# Reading a Nanobody Interface: What Does Each Mutation Do?

How does one small protein surface hold on to greasy residues and charged ones side by side? That is the problem posed by this site on a type III secretion system apparatus protein from Candidatus Hamiltonella defensa. Bacteria use such systems to deliver proteins into host cells. The target offers Val37, Phe39, Leu54, Leu85 and Met90, which favor nonpolar partners. Close by lie the acids Glu26, Glu30 and Glu41 and the bases Arg32 and Arg43, which favor partners of opposite charge or hydrogen bonds.

Target sequence: MDINLVVTRNLQLFVRLAQLPCESIESCMEWRIGQRVVFLEVRQQRVLLTTGRLQEYANNTQLFDLQKRWRLERFQGIPQRIYLLNAGVMVSCCFDFSSRAELWYQIYLQQYVLLRSLPGTWS

Starting nanobody: QVQLVESGGGLVQAGGSLRLSCAASGFTDEISSLRWYRQAPGKEREWVAAISVLFRREYYADSVKGRFTISRDNAKNTVYLQMNSLKPEDTAVYYCNVKVYSSGSVTTSYWGQGTQVTVSA

Predicted structure:
């Protein structure tokens, strides 16, 4: 419930940088931008950032394609978990509370670049 | 016409239980999450629990984890809050909230009128 004040300020900065509409900071926040989703979760003293590409028939080929393409150095050494949900393909990572919103934003941009590499229409 | 109809509030002894319900209807946009908030007298409204539809996962504020359970009737867009081991500090007006995806990047919130929960010592 009670999000650390420092983490709250970083979340506020992140949503500003990412241009995500936000009335108030909460421990789980979700946005949809066309076929892109963004999910932020503060849990167990960590910040989880997930970007996803919504698509009707996500499949293992797309998952494997992304897993072959991602590189740790493009994500500043922060491991990415790539997985399927019923609604699409997701790229997720975890930050500790010592990290800053500028890092979260750079990783957010790289998650988007990775998802954009899949073929097909994207908005 | 969007409608949120809450029920189940009341007065209960500490250690007791209540189950709140919120029937949600009239939505034309895709629902992103179903949530409960509460507001105690003189305090700001605080989040209590949520279900994310996309992630099919329940989330809880630390103050209620292990005591409260949020659940959903998949057929009816009805959300429940089972509140066990109630404490006087749980006394508040409890609000149902439904967030929907709207055009662009904006989610729109709909709120119920609230139901009073009072936990006596």
């Amino acid at each position: 419930m009670d999000i650390n004040l420092v983490v709250t300020r970083n979340l506020q900065l992140f949503v500003r940088l990412a241009q995500l509409p936000c009335e108030s900071i909460e421990s789980c926040m979700e946005w949809r931008i066309g076929q892109r989703v963004v999910f932020l979760e503060v849990r167990q003293q960590r910040v989880l950032l997930t970007t996803g590409r919504l698509q009707e028939y996500a499949n293992n080929t797309q998952l494997f394609d992304l897993q072959k393409r991602w590189r740790l150095e493009r994500f500043q050494g922060i491991p990415q978990r790539i997985y399927l949900l019923n609604a699409g393909v997701m790229v997720s990572c975890c930050f500790d509370f010592s990290s800053r919103a500028e890092l979260w934003y750079q990783i957010y941009l790289q998650q988007y670049v990775l998802l954009r590499s899949l073929p097909g229409t994207w908005s | 016409q969007v409608q949120l109809v809450e029920s189940g509030g009341g007065l209960v002894q500490a250690g007791g239980s209540l189950r709140l319900s919120c029937a949600a209807s009239g939505f034309t946009d895709e629902i992103s999450s179903l949530r409960w908030y509460r507001q105690a007298p003189g305090k700001e409204r605080e989040w209590v629990a949520a279900i994310s539809v996309l992630f099919r996962r329940e989330y809880y504020a630390d103050s209620v984890k292990g005591r409260f359970t949020i659940s959903r009737d998949n057929a009816k867009n009805t959300v429940y809050l089972q509140m066990n081991s109630l404490k006087p500090e749980d006394t508040a007006v409890y609000y149902c909230n439904v967030k929907v995806y709207s055009s662009g990047s904006v989610t729109t919130s709909y709120w119920g009128q609230g139901t009073q929960v009072t936990v006596s010592a």

Residues are numbered sequentially along each chain. Structures and changes in binding alike are computed here; none has been measured.

In the starting model, the nanobody's Arg35 (CDR1) pairs with target Glu26, while Leu54 and Phe55 (CDR2) cover greasy residues. Tyr101 and Ser105 (CDR3) reach Glu30, Arg32 and Ile33. This is the first working design. Each mutant below changes the working design of the moment, which is replaced only when a mutant beats it.

## Y101W/G104S

In CDR3, Tyr101 hydrogen-bonds to target Glu30 and packs on Arg32, while Gly104 has no steady contact. What happens when they become tryptophan and serine?

Computed binding stays about level, so the working design is kept. Trp101 packs on target Trp31 and Arg32 but gives up the bond to Glu30, and Ser104 only grazes Arg32, Ile33 and Gly34. Perhaps the larger aromatic surface roughly repays the lost polar contact.

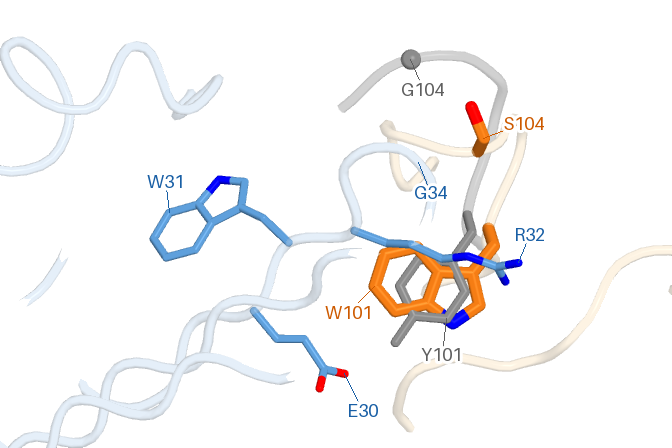
Close-up of Y101W/G104S, with the old side chains gray, the new ones orange and the target's Glu30, Trp31, Arg32 and Gly34 blue. Dashes in these pictures mark polar contacts in a single prediction; the description keeps to bonds found in a majority of the models.

## R56K/S105R

Arg56 in CDR2 lightly touches target Asn86, and Ser105 in CDR3 packs on Ile33. Does a lysine at 56 with an arginine at 105 help?

The mutant is predicted to bind about as well as the working design, which stays. Lys56 keeps the same slight touch. Arg105 skims Pro21, Arg32 and Ile33, and Phe55 no longer packs on Thr50. One possible reason is that Arg105's longer reach is offset by its like charge near target Arg32.

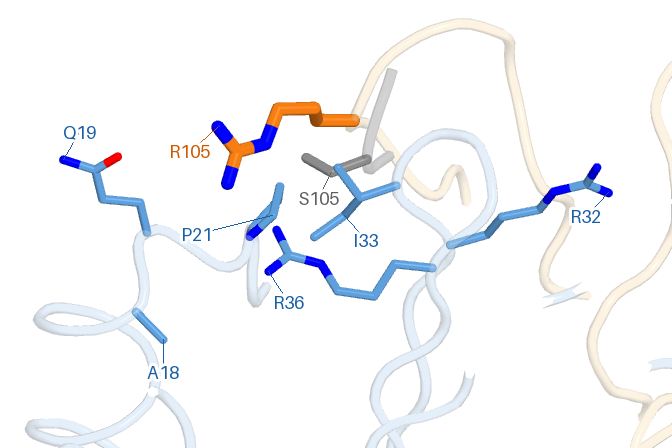
Close-up of S105R, with target residues including Pro21, Arg32 and Ile33.

## Y101W

What does the tryptophan do alone, replacing the Tyr101 that bonds to target Glu30 and packs on Arg32?

In silico, it neither outperforms nor underperforms the working design, and it is not carried forward. Trp101 packs on Glu30, Trp31 and Arg32, but Tyr37 loses its packing on Glu26 and Phe55 its packing on Thr50. Wider aromatic contact may be balanced by these losses.

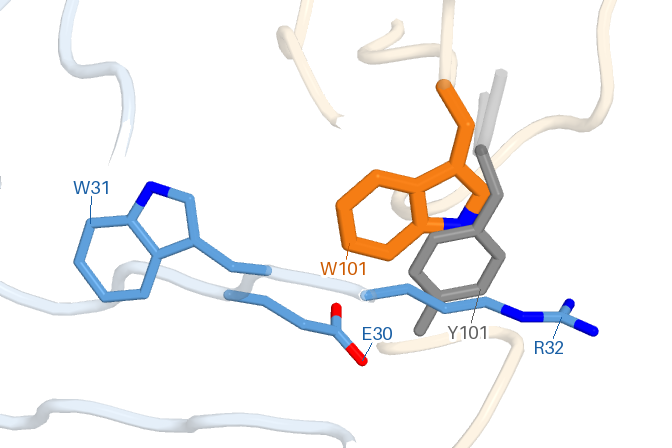
Close-up of Y101W beside the target's Glu30, Trp31 and Arg32.

## K99N/G104L

Two CDR3 residues with little to do change together: Lys99, which brushes target Glu26, becomes asparagine, and Gly104, which has no steady contact, becomes leucine. Can such quiet positions matter?

Predicted binding is far weaker, and the working design stands. The model does not place the mutant reliably enough for its contacts to be read. Leucine is much bulkier than glycine and may disturb the loop, but the loss of Lys99's positive charge came with it, so the blame cannot be divided.

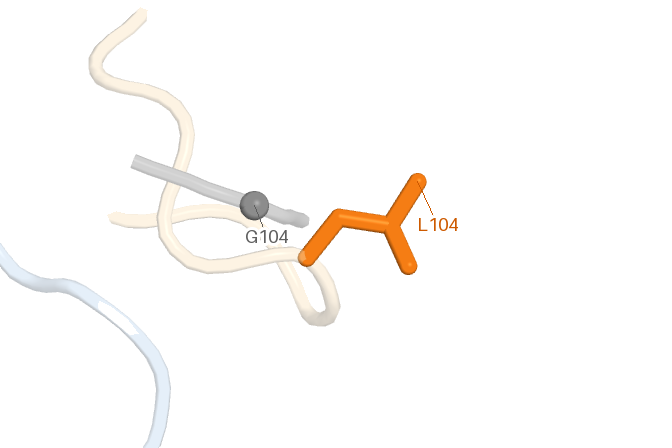
Close-up of G104L, laid onto the earlier design's pose, where no target residue is close enough to be drawn.

## V106R

Val106, also in CDR3, has no steady contact with the target. Would a long, charged arginine find one?

It does, yet computed binding hardly moves, and the working design is unchanged. Arg106 packs on target Pro21. Meanwhile the nanobody's Lys65 now sits near target Arg43, a pairing of like charges that may cancel the small gain.

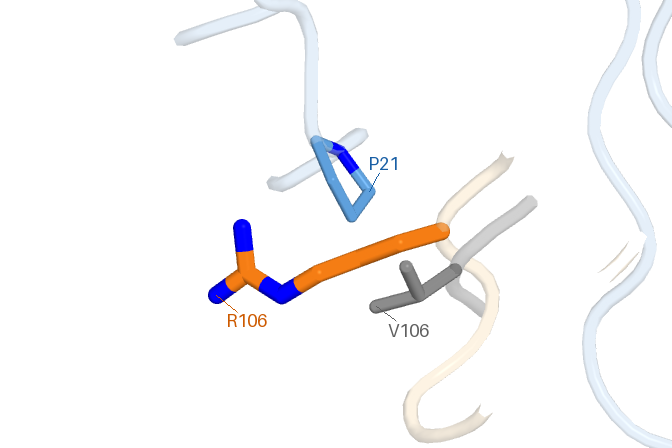
Close-up of V106R and the target's Pro21.

## S52L/Y101W

The tryptophan at 101 returns, now with a leucine in CDR2. Ser52 and Tyr101 each hydrogen-bond to target Glu30, and Tyr101 also packs on Arg32. Can the interface afford to lose both bonds?

The mutant comes out ahead in the prediction and becomes the working design. Leu52 packs on Cys28, and Trp101 on Arg32, Val37 and Phe39. Glu30 is not abandoned: Ser32 and Ser33 hydrogen-bond to it, and Arg35 forms a salt bridge with it. Some contacts do go, including the salt bridge between the nanobody's own Glu30 and target Arg32. Since Y101W alone is neutral, the gain appears to depend on adding Leu52, probably through its nonpolar surface, though S52L is never tested by itself.

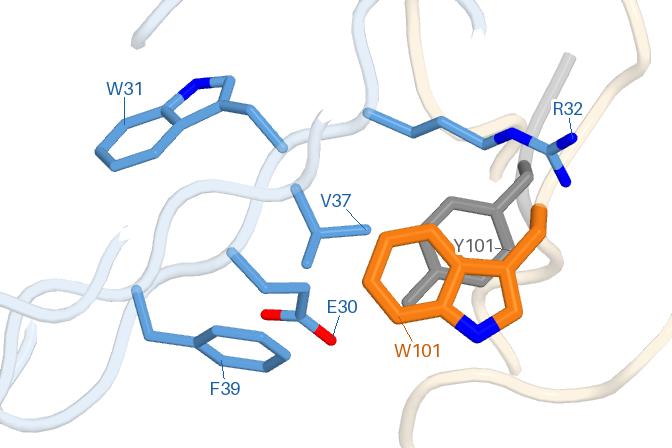
Close-up of Y101W in this double mutant, with the target's Glu30, Trp31, Arg32, Val37 and Phe39.

## S33Y

Ser33 in CDR1 now hydrogen-bonds to target Glu30. Tyrosine also carries a hydroxyl, so could it take over?

Predicted binding drops sharply, and the mutation is not kept. No dependable placement emerges, so there are no new contacts to interpret. Tyrosine's much greater size is the likeliest difficulty at a spot where a small serine fits.

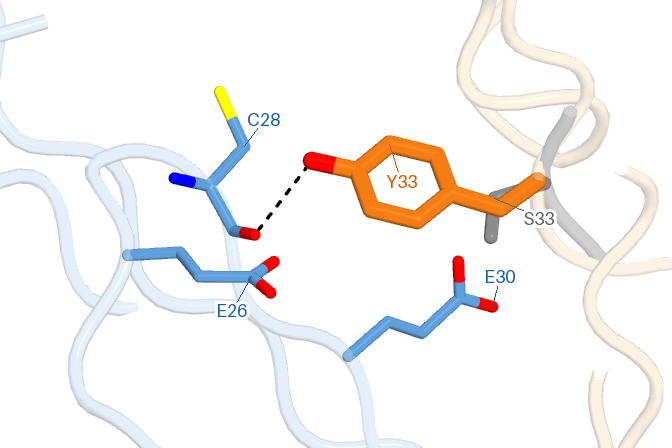
Close-up of S33Y near the target's Glu26, Cys28 and Glu30.

## F55L

Phe55 in CDR2 packs on target Phe39 and Leu85. Is a smaller, still greasy leucine a step up or a step down?

This mutant outperforms the working design in silico and replaces it. The contacts do not explain why: Leu55 packs on Phe39 alone, Trp47 loses Glu26, and Trp101 loses Val37. The only gain listed is Ser32 packing on Glu30. Leucine may simply fit better here, but that is a guess.

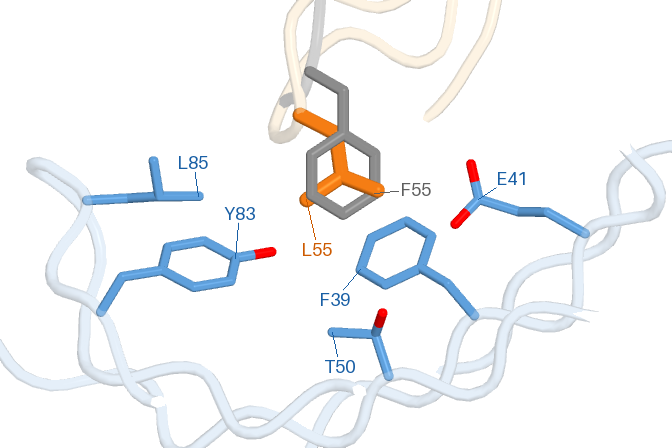
Close-up of F55L among target residues including Phe39, Thr50 and Leu85.

## S32N/T107E

Ser32 in CDR1 hydrogen-bonds to target Glu30 and packs on it, and Thr107 in CDR3 lightly touches the same residue. What follows from asparagine at 32 and glutamate at 107?

The pair is predicted to impair binding, and the working design remains. Asn32 merely grazes Glu30, while Glu107 brings a second negative charge close to it, a plausible source of repulsion. Leu52 also loses its packing on Cys28 and Glu41, and Trp101 its packing on Glu30. The two mutations' effects cannot be separated.

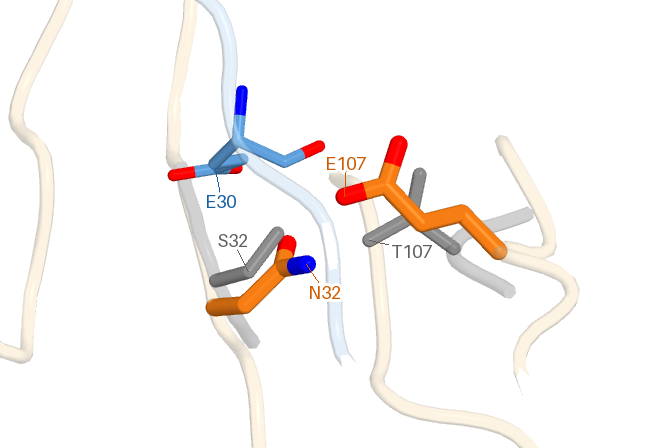
Close-up of S32N/T107E around the target's Glu30.

## E58T/S105P

Glu58 in CDR2 barely meets target Arg43, despite the opposite charge, and Ser105 in CDR3 skims Arg32 and Ile33. Could threonine and proline use these places better?

Computed binding goes up, and both mutations join the working design. The backbone at Thr58 hydrogen-bonds to Arg43. Pro105 packs on target Pro21, and a backbone-to-backbone hydrogen bond links it to Arg32. Firmer contacts at both places may contribute, but the shares are unknown.

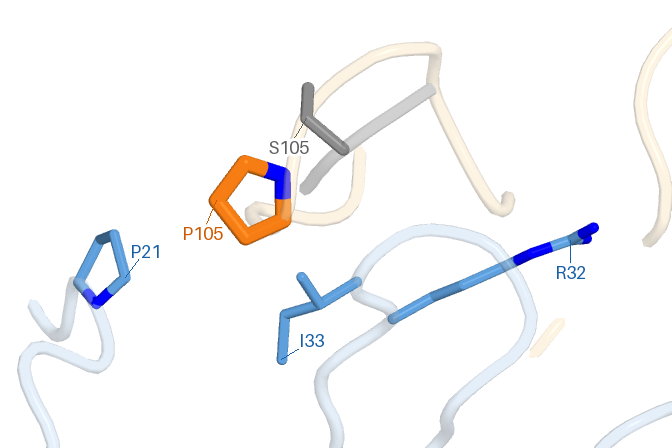
Close-up of S105P with the target's Pro21, Arg32 and Ile33.

## L55F/P105A

Now Leu55, which packs on target Phe39, reverts to phenylalanine, while Pro105, with its packing on Pro21 and backbone bond to Arg32, becomes alanine. Does the larger ring make up for the smaller loop residue?

The mutant comes out behind in the prediction, and neither change is kept. Phe55 actually touches more: Phe39, Thr50, Leu85 and Met90. Ala105 still packs on Pro21, but the backbone bond to Arg32 is gone, which may be part of the cost. Elsewhere, Tyr59 stops packing on Arg43, and Asp62 loses its bond to the backbone of Asp2.

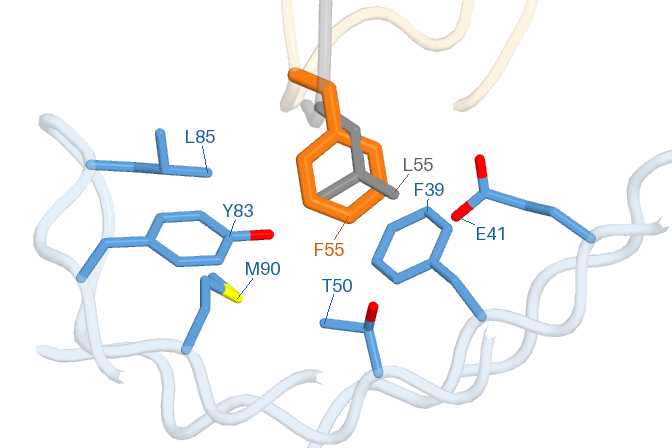
Close-up of L55F with target residues including Phe39, Thr50, Leu85 and Met90.

## L52P/Y59V

Leu52 packs on target Cys28, Phe39 and Glu41. Tyr59, also in CDR2, packs on Cys28, Glu41 and Arg43 and hydrogen-bonds to Glu41. How costly is it to trim both, to proline and valine?

Surprisingly, predicted binding is much the same, and the working design stays as it was. Pro52 keeps only Phe39, and Val59 makes faint contacts. However, Arg35 and Trp47 now pack on Cys28, which may compensate.

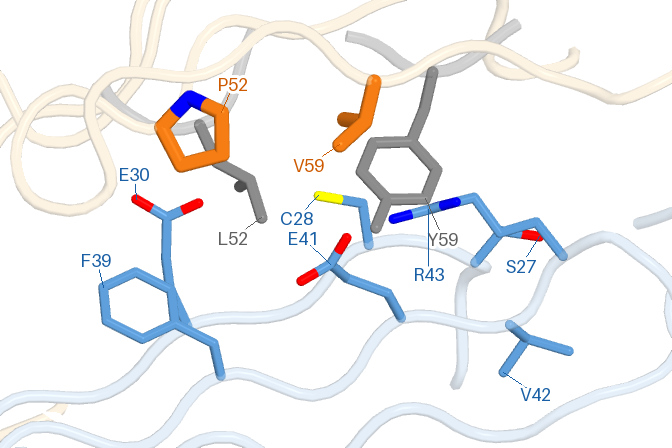
Close-up of L52P/Y59V with target residues including Cys28, Phe39, Glu41 and Arg43.

## L52F/L55D

Leu52 covers target Cys28, Phe39 and Glu41, and Leu55 packs on Phe39. What if 52 becomes a larger phenylalanine and 55 an acidic aspartate?

The mutant underperforms by a wide margin in silico and is dropped. Phe52 retains Cys28 and Phe39, while Asp55 lies against Leu85. A negative charge beside greasy residues is a likely problem, although the phenylalanine may share the blame.

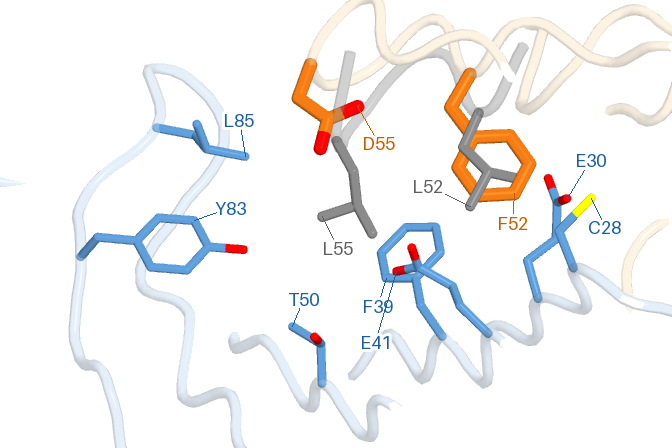
Close-up of L52F/L55D with target residues including Cys28, Phe39 and Leu85.

## L52R

With target Glu30 and Glu41 so near, might Leu52, which packs on Cys28, Phe39 and Glu41, be better as a positively charged arginine?

Predicted binding is much weaker, and leucine stays. Yet the contacts look rich: Arg52 keeps all three packing partners, forms salt bridges with Glu30 and Glu41, and hydrogen-bonds to the backbone of Met29 and Leu40. In exchange, Arg57 loses its salt bridge with Glu41. Perhaps placing another charge here costs more than its new bonds repay.

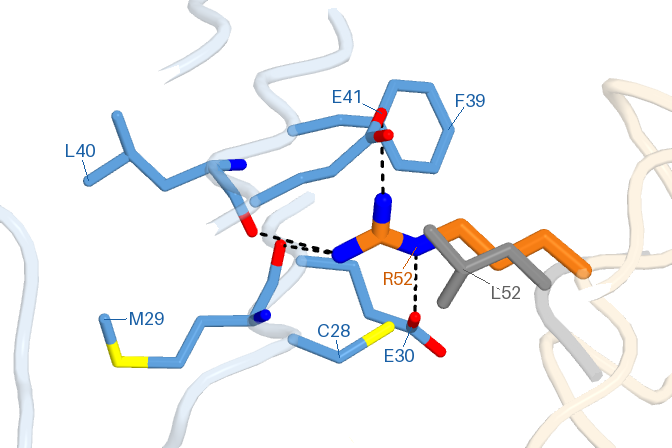
Close-up of L52R with the target's Cys28, Met29, Glu30, Phe39, Leu40 and Glu41.

## L55I/R57N

Leu55 packs on target Phe39, and its CDR2 neighbor Arg57 forms a salt bridge with Glu41. What do isoleucine and asparagine do in their places?

Together they are predicted to impair binding severely, so the working design is retained. Ile55 packs on Phe39 and Leu85, but Asn57 finds no steady partner, and Leu52 loses Cys28. The missing salt bridge is a reasonable suspect, since asparagine is uncharged, but isoleucine's part is not isolated.

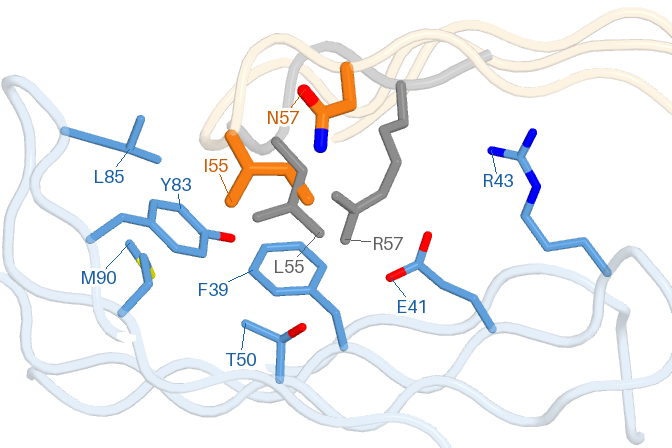
Close-up of L55I/R57N with target residues including Phe39, Glu41 and Leu85.

## The design that leads

The overall best is the working design that emerged from E58T/S105P. It carries S52L, F55L, E58T, Y101W and S105P, and its predicted binding is far stronger than the starting nanobody's. Confidence in its modelled interface is moderate.

Final sequence: QVQLVESGGGLVQAGGSLRLSCAASGFTDEISSLRWYRQAPGKEREWVAAILVLLRRTYYADSVKGRFTISRDNAKNTVYLQMNSLKPEDTAVYYCNVKVWSSGPVTTSYWGQGTQVTVSA

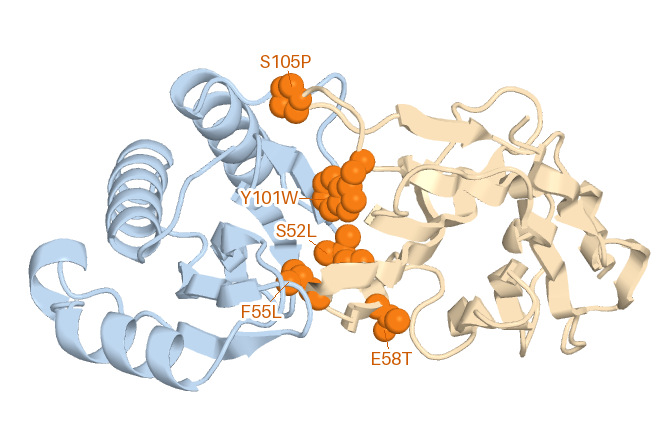
The whole final complex, target pale blue and nanobody pale orange, with the side chains that differ from the start as orange spheres.

## What does this target want from a binder?

The predictions favor a greasy center with polar and charged partners around it. In CDR2, leucine at 52 and 55 suits the area around target Cys28 and Phe39, with Leu54 reaching Leu85 and Met90. Charge looks unwelcome there: arginine at 52 fails alone, and aspartate at 55 fails alongside another change. More contact is not always better, as phenylalanine at 55 shows.

Around that center, Glu30 is met by small serines at 32 and 33 and by Arg35, which also pairs with Glu26. Tyrosine at 33 is best avoided, and so, more tentatively, is extra negative charge near Glu30. Arg57 appears worth keeping for Glu41. Tyr59 also contacts Glu41, but it may be replaceable, since its loss is tolerated alongside proline at 52.

In CDR3, a broad aromatic at 101 serves well, with tryptophan proving its worth only alongside Leu52. Proline at 105 seems to suit Pro21 and Arg32, though it was never tested apart from other changes. Gly104 is safer left small.